Scientist: The target is a DUF5348 domain-containing protein from Clostridia, possibly just one domain of it: MEYKEGRLGYNRKNDRYGLLVTDLWEIDGFSCGNRLQVEINGEWVDTHMEMDWSTGKGIWYLTGTDLKGSALENKRVRVLRDR

The starting binder is a nanobody, numbered sequentially along its chain: QVQLQESGGGLVQAGGSLRLSCAASGTLSEFYTMGWYRQAPGKEREFVATISSGGRTYYADSVKGRFTISRDNAKNTVYLQMNSLKPEDTAVYYCAVLSSGGPEEDYWGQGTQVTVSS

The predicted pose of the binder on its target:
């Protein structure tokens, strides 16, 4: 299995974090439940994108991590190319 | 880029009702949250209610059961029905278009005064 690797970036057009590969949108926005891997301390961690509404405002986060809101910006991520 | 126009504020006696409206125009993202915040004199702005583009609602505990938020996506308009009003609800009410990218991407209206007399 091959991965598409890039960085998370905020996309103002759809209010989502997407996958940037060489500064181009490979994925223009992740939806709730979309699976990906994020690099934390040199290791790839399985996670998925979700939205936290606990403050009355939707804030994106990666499940099982401390990454939330603006902390998502520019994080190294990858998704499986197939399917 | 986004302009917000609020209406519906005013003076009302305790126990009364008001309906606020807020229309958004300009360059809106495909999915956006609208909401209401309020600020009483000498206090910080506080959350009242929000509604997602899909219609999911959230309320501050102080207004649950008394206030109802709704939206008309065709008009980019959010409404706040305020029932059983109390003097403690007296504040300037601000409409917002809220972003998931950070506070610098949020848009705010000019505010409408709601005054609840005892």
């Amino acid at each position: 299995m091959e991965y598409k690797e890039g960085r998370l970036g905020y996309n103002r057009k759809n209010d989502r974090y997407g996958l940037l590969v060489t500064d181009l949108w490979e994925i223009d926005g992740f939806s709730c439940g979309n699976r990906l891997q994020v690099e934390i301390n040199g290791e790839w961690v399985d996670t998925h994108m979700e939205m936290d509404w606990s403050t009355g405002k939707g804030i994106w986060y990666l499940t099982g991590t401390d990454l939330k809101g603006s902390a998502l910006e520019n994080k190294r991520v990858r998704v499986l190319r197939d399917r | 880029q986004v302009q917000l126009q609020e209406s519906g504020g005013g003076l009302v006696q305790a126990g009364g009702s008001l309906r606020l409206s807020c229309a958004a125009s300009g360059t809106l993202s495909e999915f956006y949250t609208m909401g209401w915040y309020r600020q009483a004199p000498g206090k910080e702005r506080e959350f009242v209610a929000t509604i997602s583009s899909g219609g999911r609602t959230y309320y501050a505990d102080s207004v649950k059961g008394r206030f109802t938020i709704s939206r008309d996506n065709a008009k980019n308009t959010v409404y706040l029905q305020m029932n059983s009003l109390k003097p403690e609800d007296t504040a300037v009410y601000y409409c917002a278009v809220l972003s998931s990218g950070g506070p610098e991407e949020d848009y705010w209206g000019q505010g409408t005064q709601v005054t609840v007399s005892s």

Which part of the target matters here?

Colleague: The site comprises Y10, D15, Y17, M51, G58 and W60 in strands, R12 to N14 and W53 to K57 in loops, and S70 in a helix. All the structures and binding outcomes we discuss are computed, not measured. The starting nanobody has no reliably predicted pose.

Scientist: What does S52L+S99R+E104D do to its binding?

Colleague: It greatly enhances predicted binding and becomes the running best. A defined pose appears, with L52 in CDR2 resting on the target's W53. In CDR3, R99 forms a salt bridge with the target's D15 and hydrogen-bonds to the backbone of its R12, despite their like charges. D104 makes no lasting contact. The new hydrophobic contact and charge pairing are plausible anchors, but the mutations arrive together, so none gets sole credit.

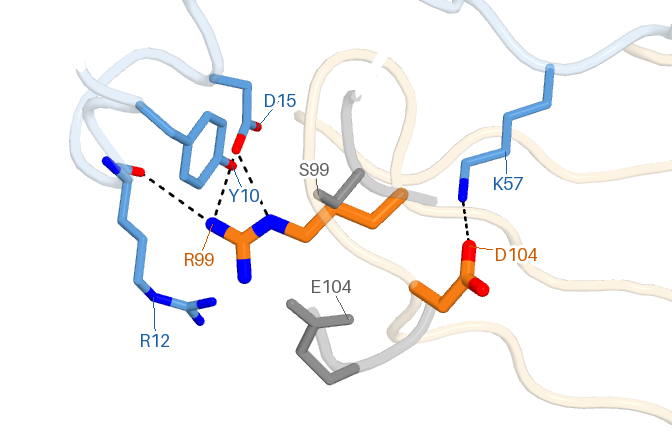
S99R and E104D near the target's Y10, R12, D15 and K57, with old side chains gray, new ones orange and target residues blue. Only one of the repeated predictions is pictured each time, with dashes for its possible hydrogen bonds; the description keeps to bonds found in a majority of the models.

Scientist: Is S100I expected to increase affinity?

Colleague: No, a decrease is expected. S100 in CDR3 lies against the target's W53 and G58 and hydrogen-bonds to the G58 backbone. Isoleucine has no hydroxyl and loses that bond. It packs against the target's M51 and W53, and its backbone bonds to Y10, but apparently that does not compensate here.

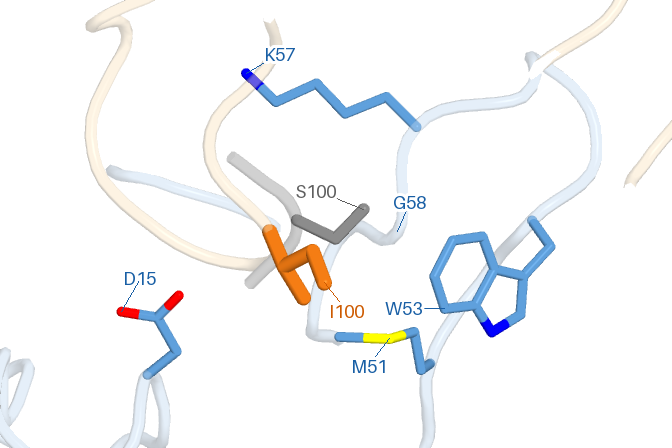
S100I beside the target's M51, W53 and G58.

Scientist: Which binds more tightly, L98D+R99D+P103F or the running best?

Colleague: The running best, by a wide predicted margin; the variant has no dependable pose. These CDR3 mutations replace L98, which touches the target's K57, P103, which sits on its Y10, and R99. Turning a salt bridge with the target's D15 into a meeting of acids probably hurts, though the other mutations may too.

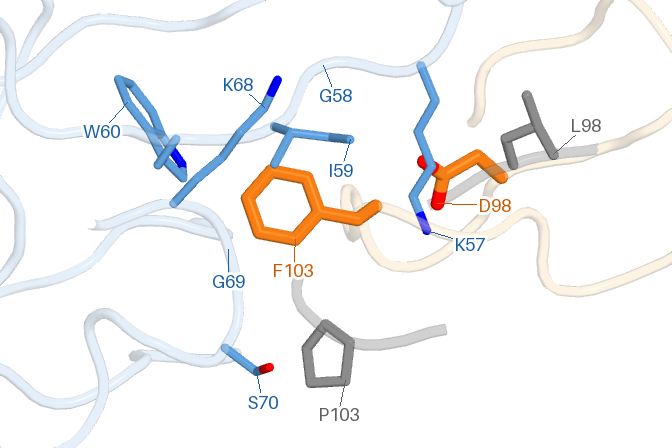
P103F and L98D laid onto the earlier design's pose, near the target's K57, W60 and S70.

Scientist: How does L98I+S100T+P103I bind compared with the running best?

Colleague: Far more weakly in the prediction, again without a settled pose. The mutated positions previously met the target's K57, W53, G58 and Y10. Every new residue branches close to the backbone, which might distort CDR3, but no single cause can be picked out.

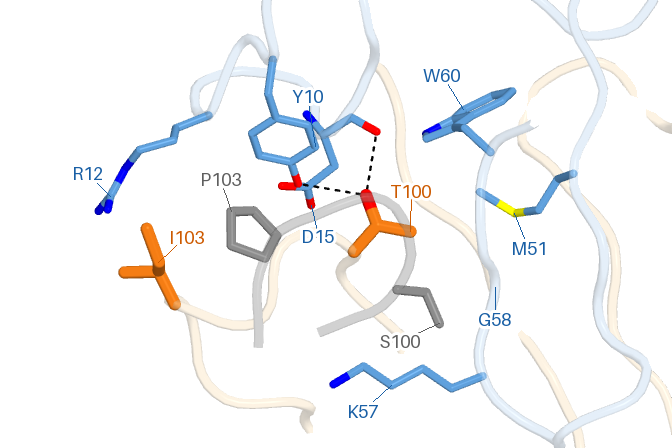
S100T and P103I near the target's Y10, M51, K57 and G58.

Scientist: Is complex formation favoured or disfavoured by Y58M+E105W?

Colleague: Disfavoured, according to the model. The binder's Y58, in CDR2, both packs against and hydrogen-bonds to the target's W53; methionine keeps the packing and reaches G56, but loses the bond. In CDR3, W105 merely leans on the target's R12, where E105 made a salt bridge. The binder's F31 also leaves the target's D15. Extra packing seems a poor exchange for those polar interactions.

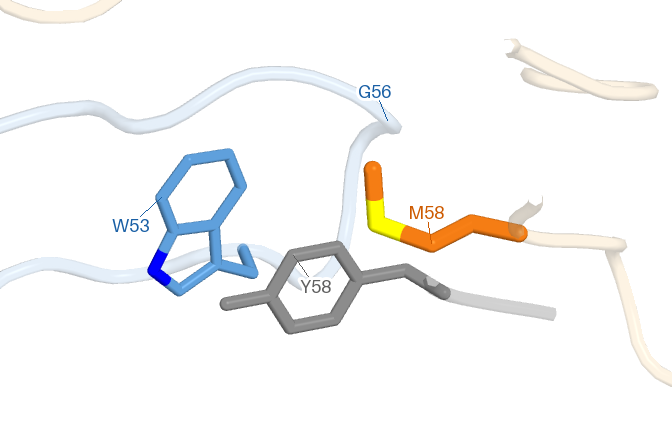
Y58M beside the target's W53 and G56.

Scientist: What does S100A do to binding?

Colleague: It severely impairs predicted binding, and the pose becomes uncertain. Alanine removes only the serine's hydroxyl, which suggests that the bond to the target's G58 backbone matters in this design. Isoleucine loses it too, but offers packing that alanine cannot match.

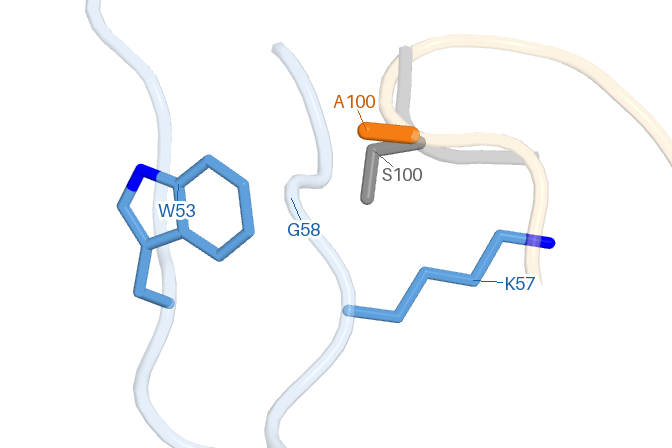
S100A near the target's W53, K57 and G58.

Scientist: Should we expect Y58V+G101L to raise affinity?

Colleague: No, a large decrease is expected, with no trustworthy pose. Valine lacks the ring and hydroxyl that the binder's Y58 presents to the target's W53. G101 in CDR3 makes a backbone-to-backbone hydrogen bond with the target's G58, and leucine may crowd that close approach. Either mutation could be responsible.

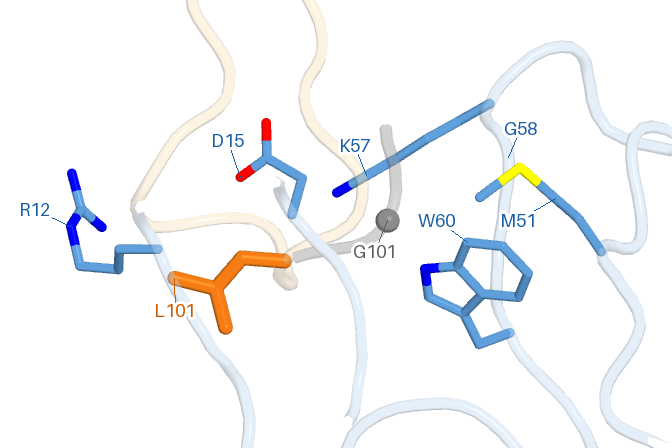
G101L laid onto the earlier design's pose, near the target's M51, K57, G58 and W60.

Scientist: Between L98F+P103I and the running best, which binds more tightly?

Colleague: The running best, as modelled. F98 still touches the target's K57, and I103 its Y10, but the binder's unchanged S100 loses both its packing and its hydrogen bond with the target's G58. The mutations seem to disturb the loop between them.

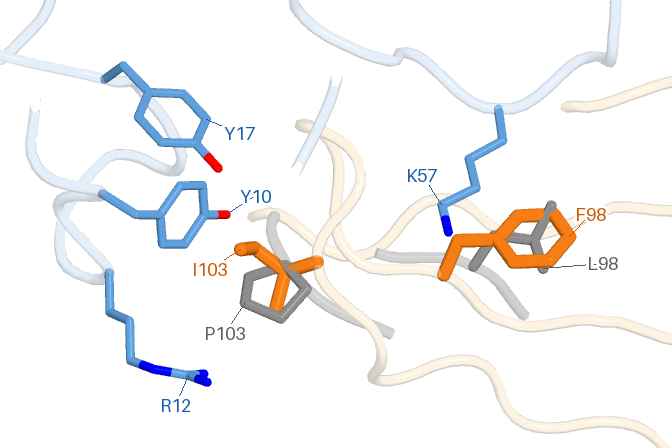
P103I and L98F near the target's Y10, R12, Y17 and K57.

Scientist: And how does S100I+G102S compare?

Colleague: It is predicted to bind more tightly and becomes the running best. I100 packs against the target's M51 and W53. Where G102 only grazed the target's Y10 and K57, S102 packs on Y10 and bonds to K57 through its backbone. The binder's P103 also reaches the target's S70, although R99 loses its bond to the target's R12 and F31 slips off D15. Since S100I alone fares worse, G102S makes the difference alongside it, perhaps by giving the loop a replacement anchor.

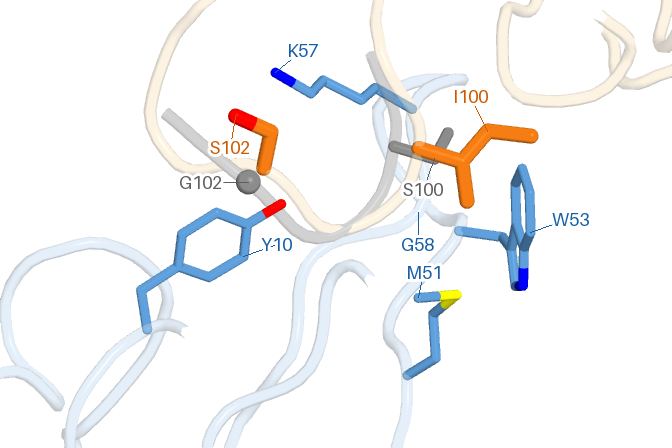
S100I and G102S among the target's Y10, M51, W53 and K57.

Scientist: Does F31R favour or disfavour the complex?

Colleague: It favours it in the prediction, and is carried forward. F31 in CDR1 hardly reaches the target's D15. Arginine forms a salt bridge with it and hydrogen-bonds to the backbones of the target's R12 and K13. A long, positive hydrogen-bond donor suits this carboxylate and its neighbouring carbonyls, apparently outweighing the return of the binder's R99 to the vicinity of the positive R12.

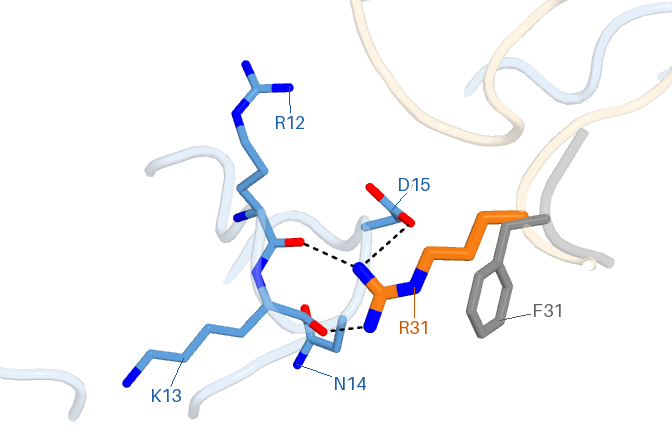
F31R beside the target's R12, K13, N14 and D15.

Scientist: What is the effect of E30S+T33V+L52K?

Colleague: It enhances predicted binding, giving a new running best. T33 in CDR1 only brushed the target's G56, whereas valine, similar in shape but nonpolar, packs against W53. K52 keeps leucine's contact with that tryptophan, and position 30 has no stable contact before or after. The binder's D106 loses its packing on the target's K57. Better coverage of W53 may explain the gain, but no mutation is isolated.

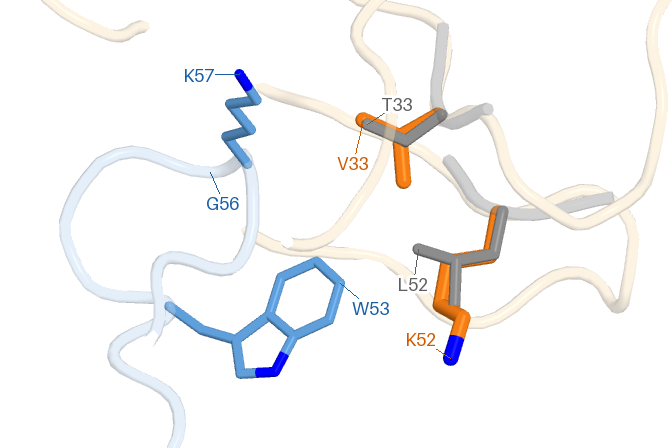
T33V and L52K near the target's W53, G56 and K57.

Scientist: Is an increase in affinity expected from I100A?

Colleague: No, a decrease is. Alanine still touches the target's W53 but no longer reaches M51, suggesting that this spot rewards hydrophobic bulk. Elsewhere, the binder's E105 loses its salt bridge with the target's R12 and framework residue F47 leaves S54, though D106 regains its packing on K57.

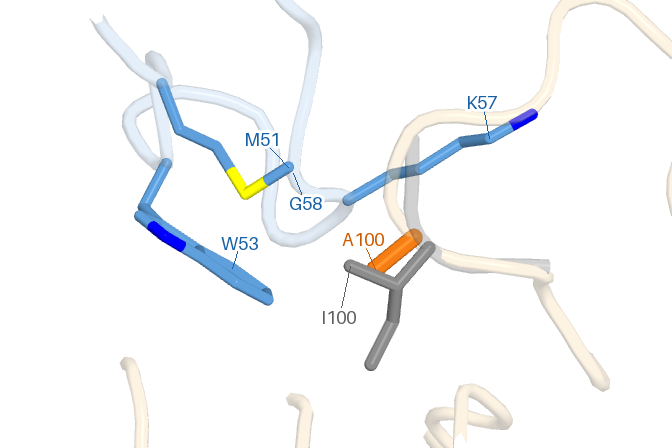
I100A beside the target's M51 and W53.

Scientist: Which is the tighter binder, R31Y+Y58F+L98Y or the running best?

Colleague: The running best is predicted to be much tighter. Y31 scarcely meets the target's D15, giving up arginine's salt bridge and backbone bonds. F58 and Y98 preserve the packing on the target's W53 and K57, but the binder's S102 loses its bond to K57, and R99 trades packing on D15 for a bond to the R12 backbone. Losing R31 is a likely contributor, though not a proven one.

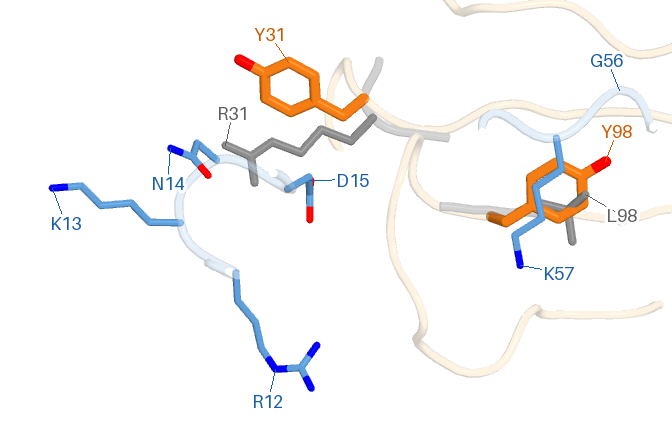
R31Y and L98Y near the target's R12, K13, D15 and K57.

Scientist: How does R31T+Y58K bind relative to the running best?

Colleague: Much more weakly, by prediction. Threonine is short and uncharged, and makes only glancing contact with the target's D15. The binder's K58 packs on the target's W53 and S54, while V33 and F47 lose their respective contacts with those residues. Both ends of the site appear to suffer.

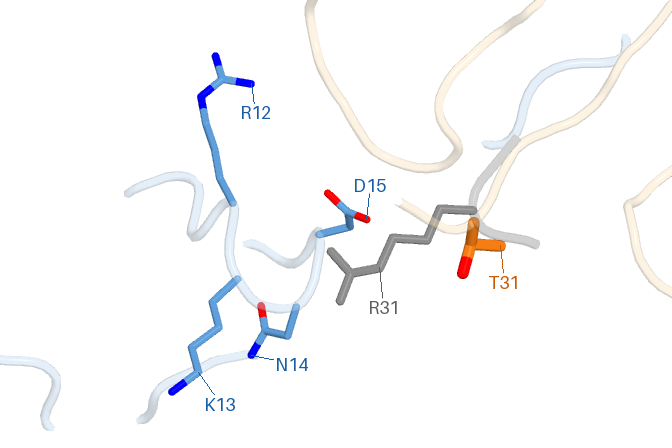
R31T near the target's R12, K13, N14 and D15.

Scientist: Is complex formation helped or hindered by R31K+R99Q+G101L?

Colleague: Strongly hindered in the model, which finds no convincing pose. Lysine keeps the charge at 31 but offers fewer hydrogen-bond donors, glutamine cannot form a salt bridge with the target's D15, and leucine replaces the glycine bonded to its G58. Both designs containing G101L lose their pose, but each carries other mutations.

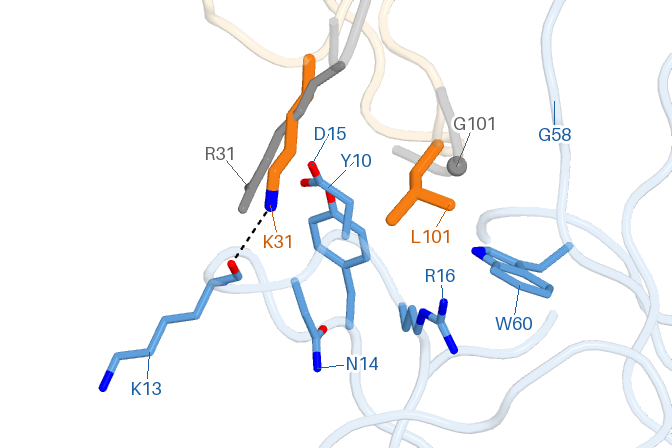
G101L and R31K near the target's K13, D15, G58 and W60.

Scientist: What does R31G do to binding?

Colleague: It impairs predicted binding. Glycine makes no steady contact, so the salt bridge to the target's D15 and the bonds to its R12 and K13 backbones disappear. As a lone mutation, it supports a real contribution from the arginine side chain in this model.

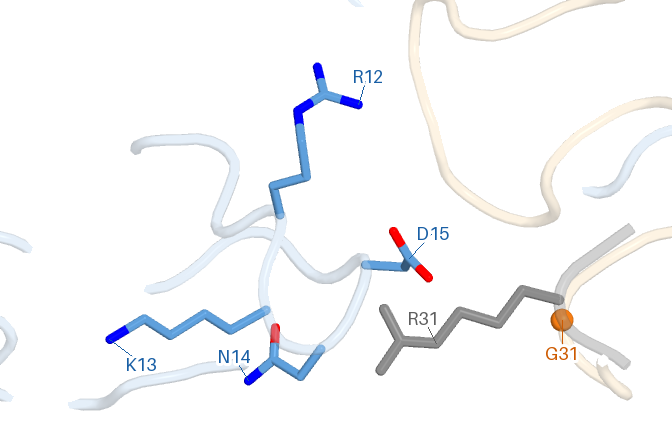
R31G near the target's R12, K13, N14 and D15.

Scientist: Which design comes out best overall?

Colleague: The one carrying E30S+F31R+T33V+S52K+S99R+S100I+G102S+E104D. It is predicted to bind far better than the start, with a confidently modelled interface: QVQLQESGGGLVQAGGSLRLSCAASGTLSSRYVMGWYRQAPGKEREFVATIKSGGRTYYADSVKGRFTISRDNAKNTVYLQMNSLKPEDTAVYYCAVLRIGSPDEDYWGQGTQVTVSS

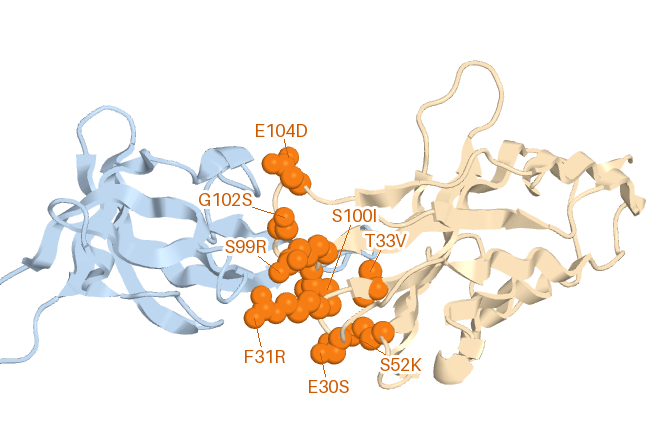
The whole final complex, with the target pale blue, the binder pale orange and side chains that differ from the start as orange spheres.

Scientist: So what does this target want from a binder?

Colleague: The predictions favour arginines at binder positions 31 and 99 to pair with the target's D15, and acids at 105 and 106 to pair with its R12 and K57. They favour surrounding the target's W53 with nonpolar surface from V33, the aliphatic stem of K52, Y58 and I100, which also reaches M51. The framework's Y37 and F47, with T50 in CDR2, hold the target's S54 to G56 stretch.

In CDR3, they favour G101 and S102 making backbone bonds to the target's G58 and K57, flanked by L98 on K57 and P103 on Y10 and S70. Isoleucine at 100 comes out ahead only with S102 beside it. The things to avoid are alanine at 100 and losing arginine at 31. On evidence from combined mutations only, the predictions also caution against removing the positive charge at 99, adding bulk at 101, or replacing Y58, L98, P103 or E105.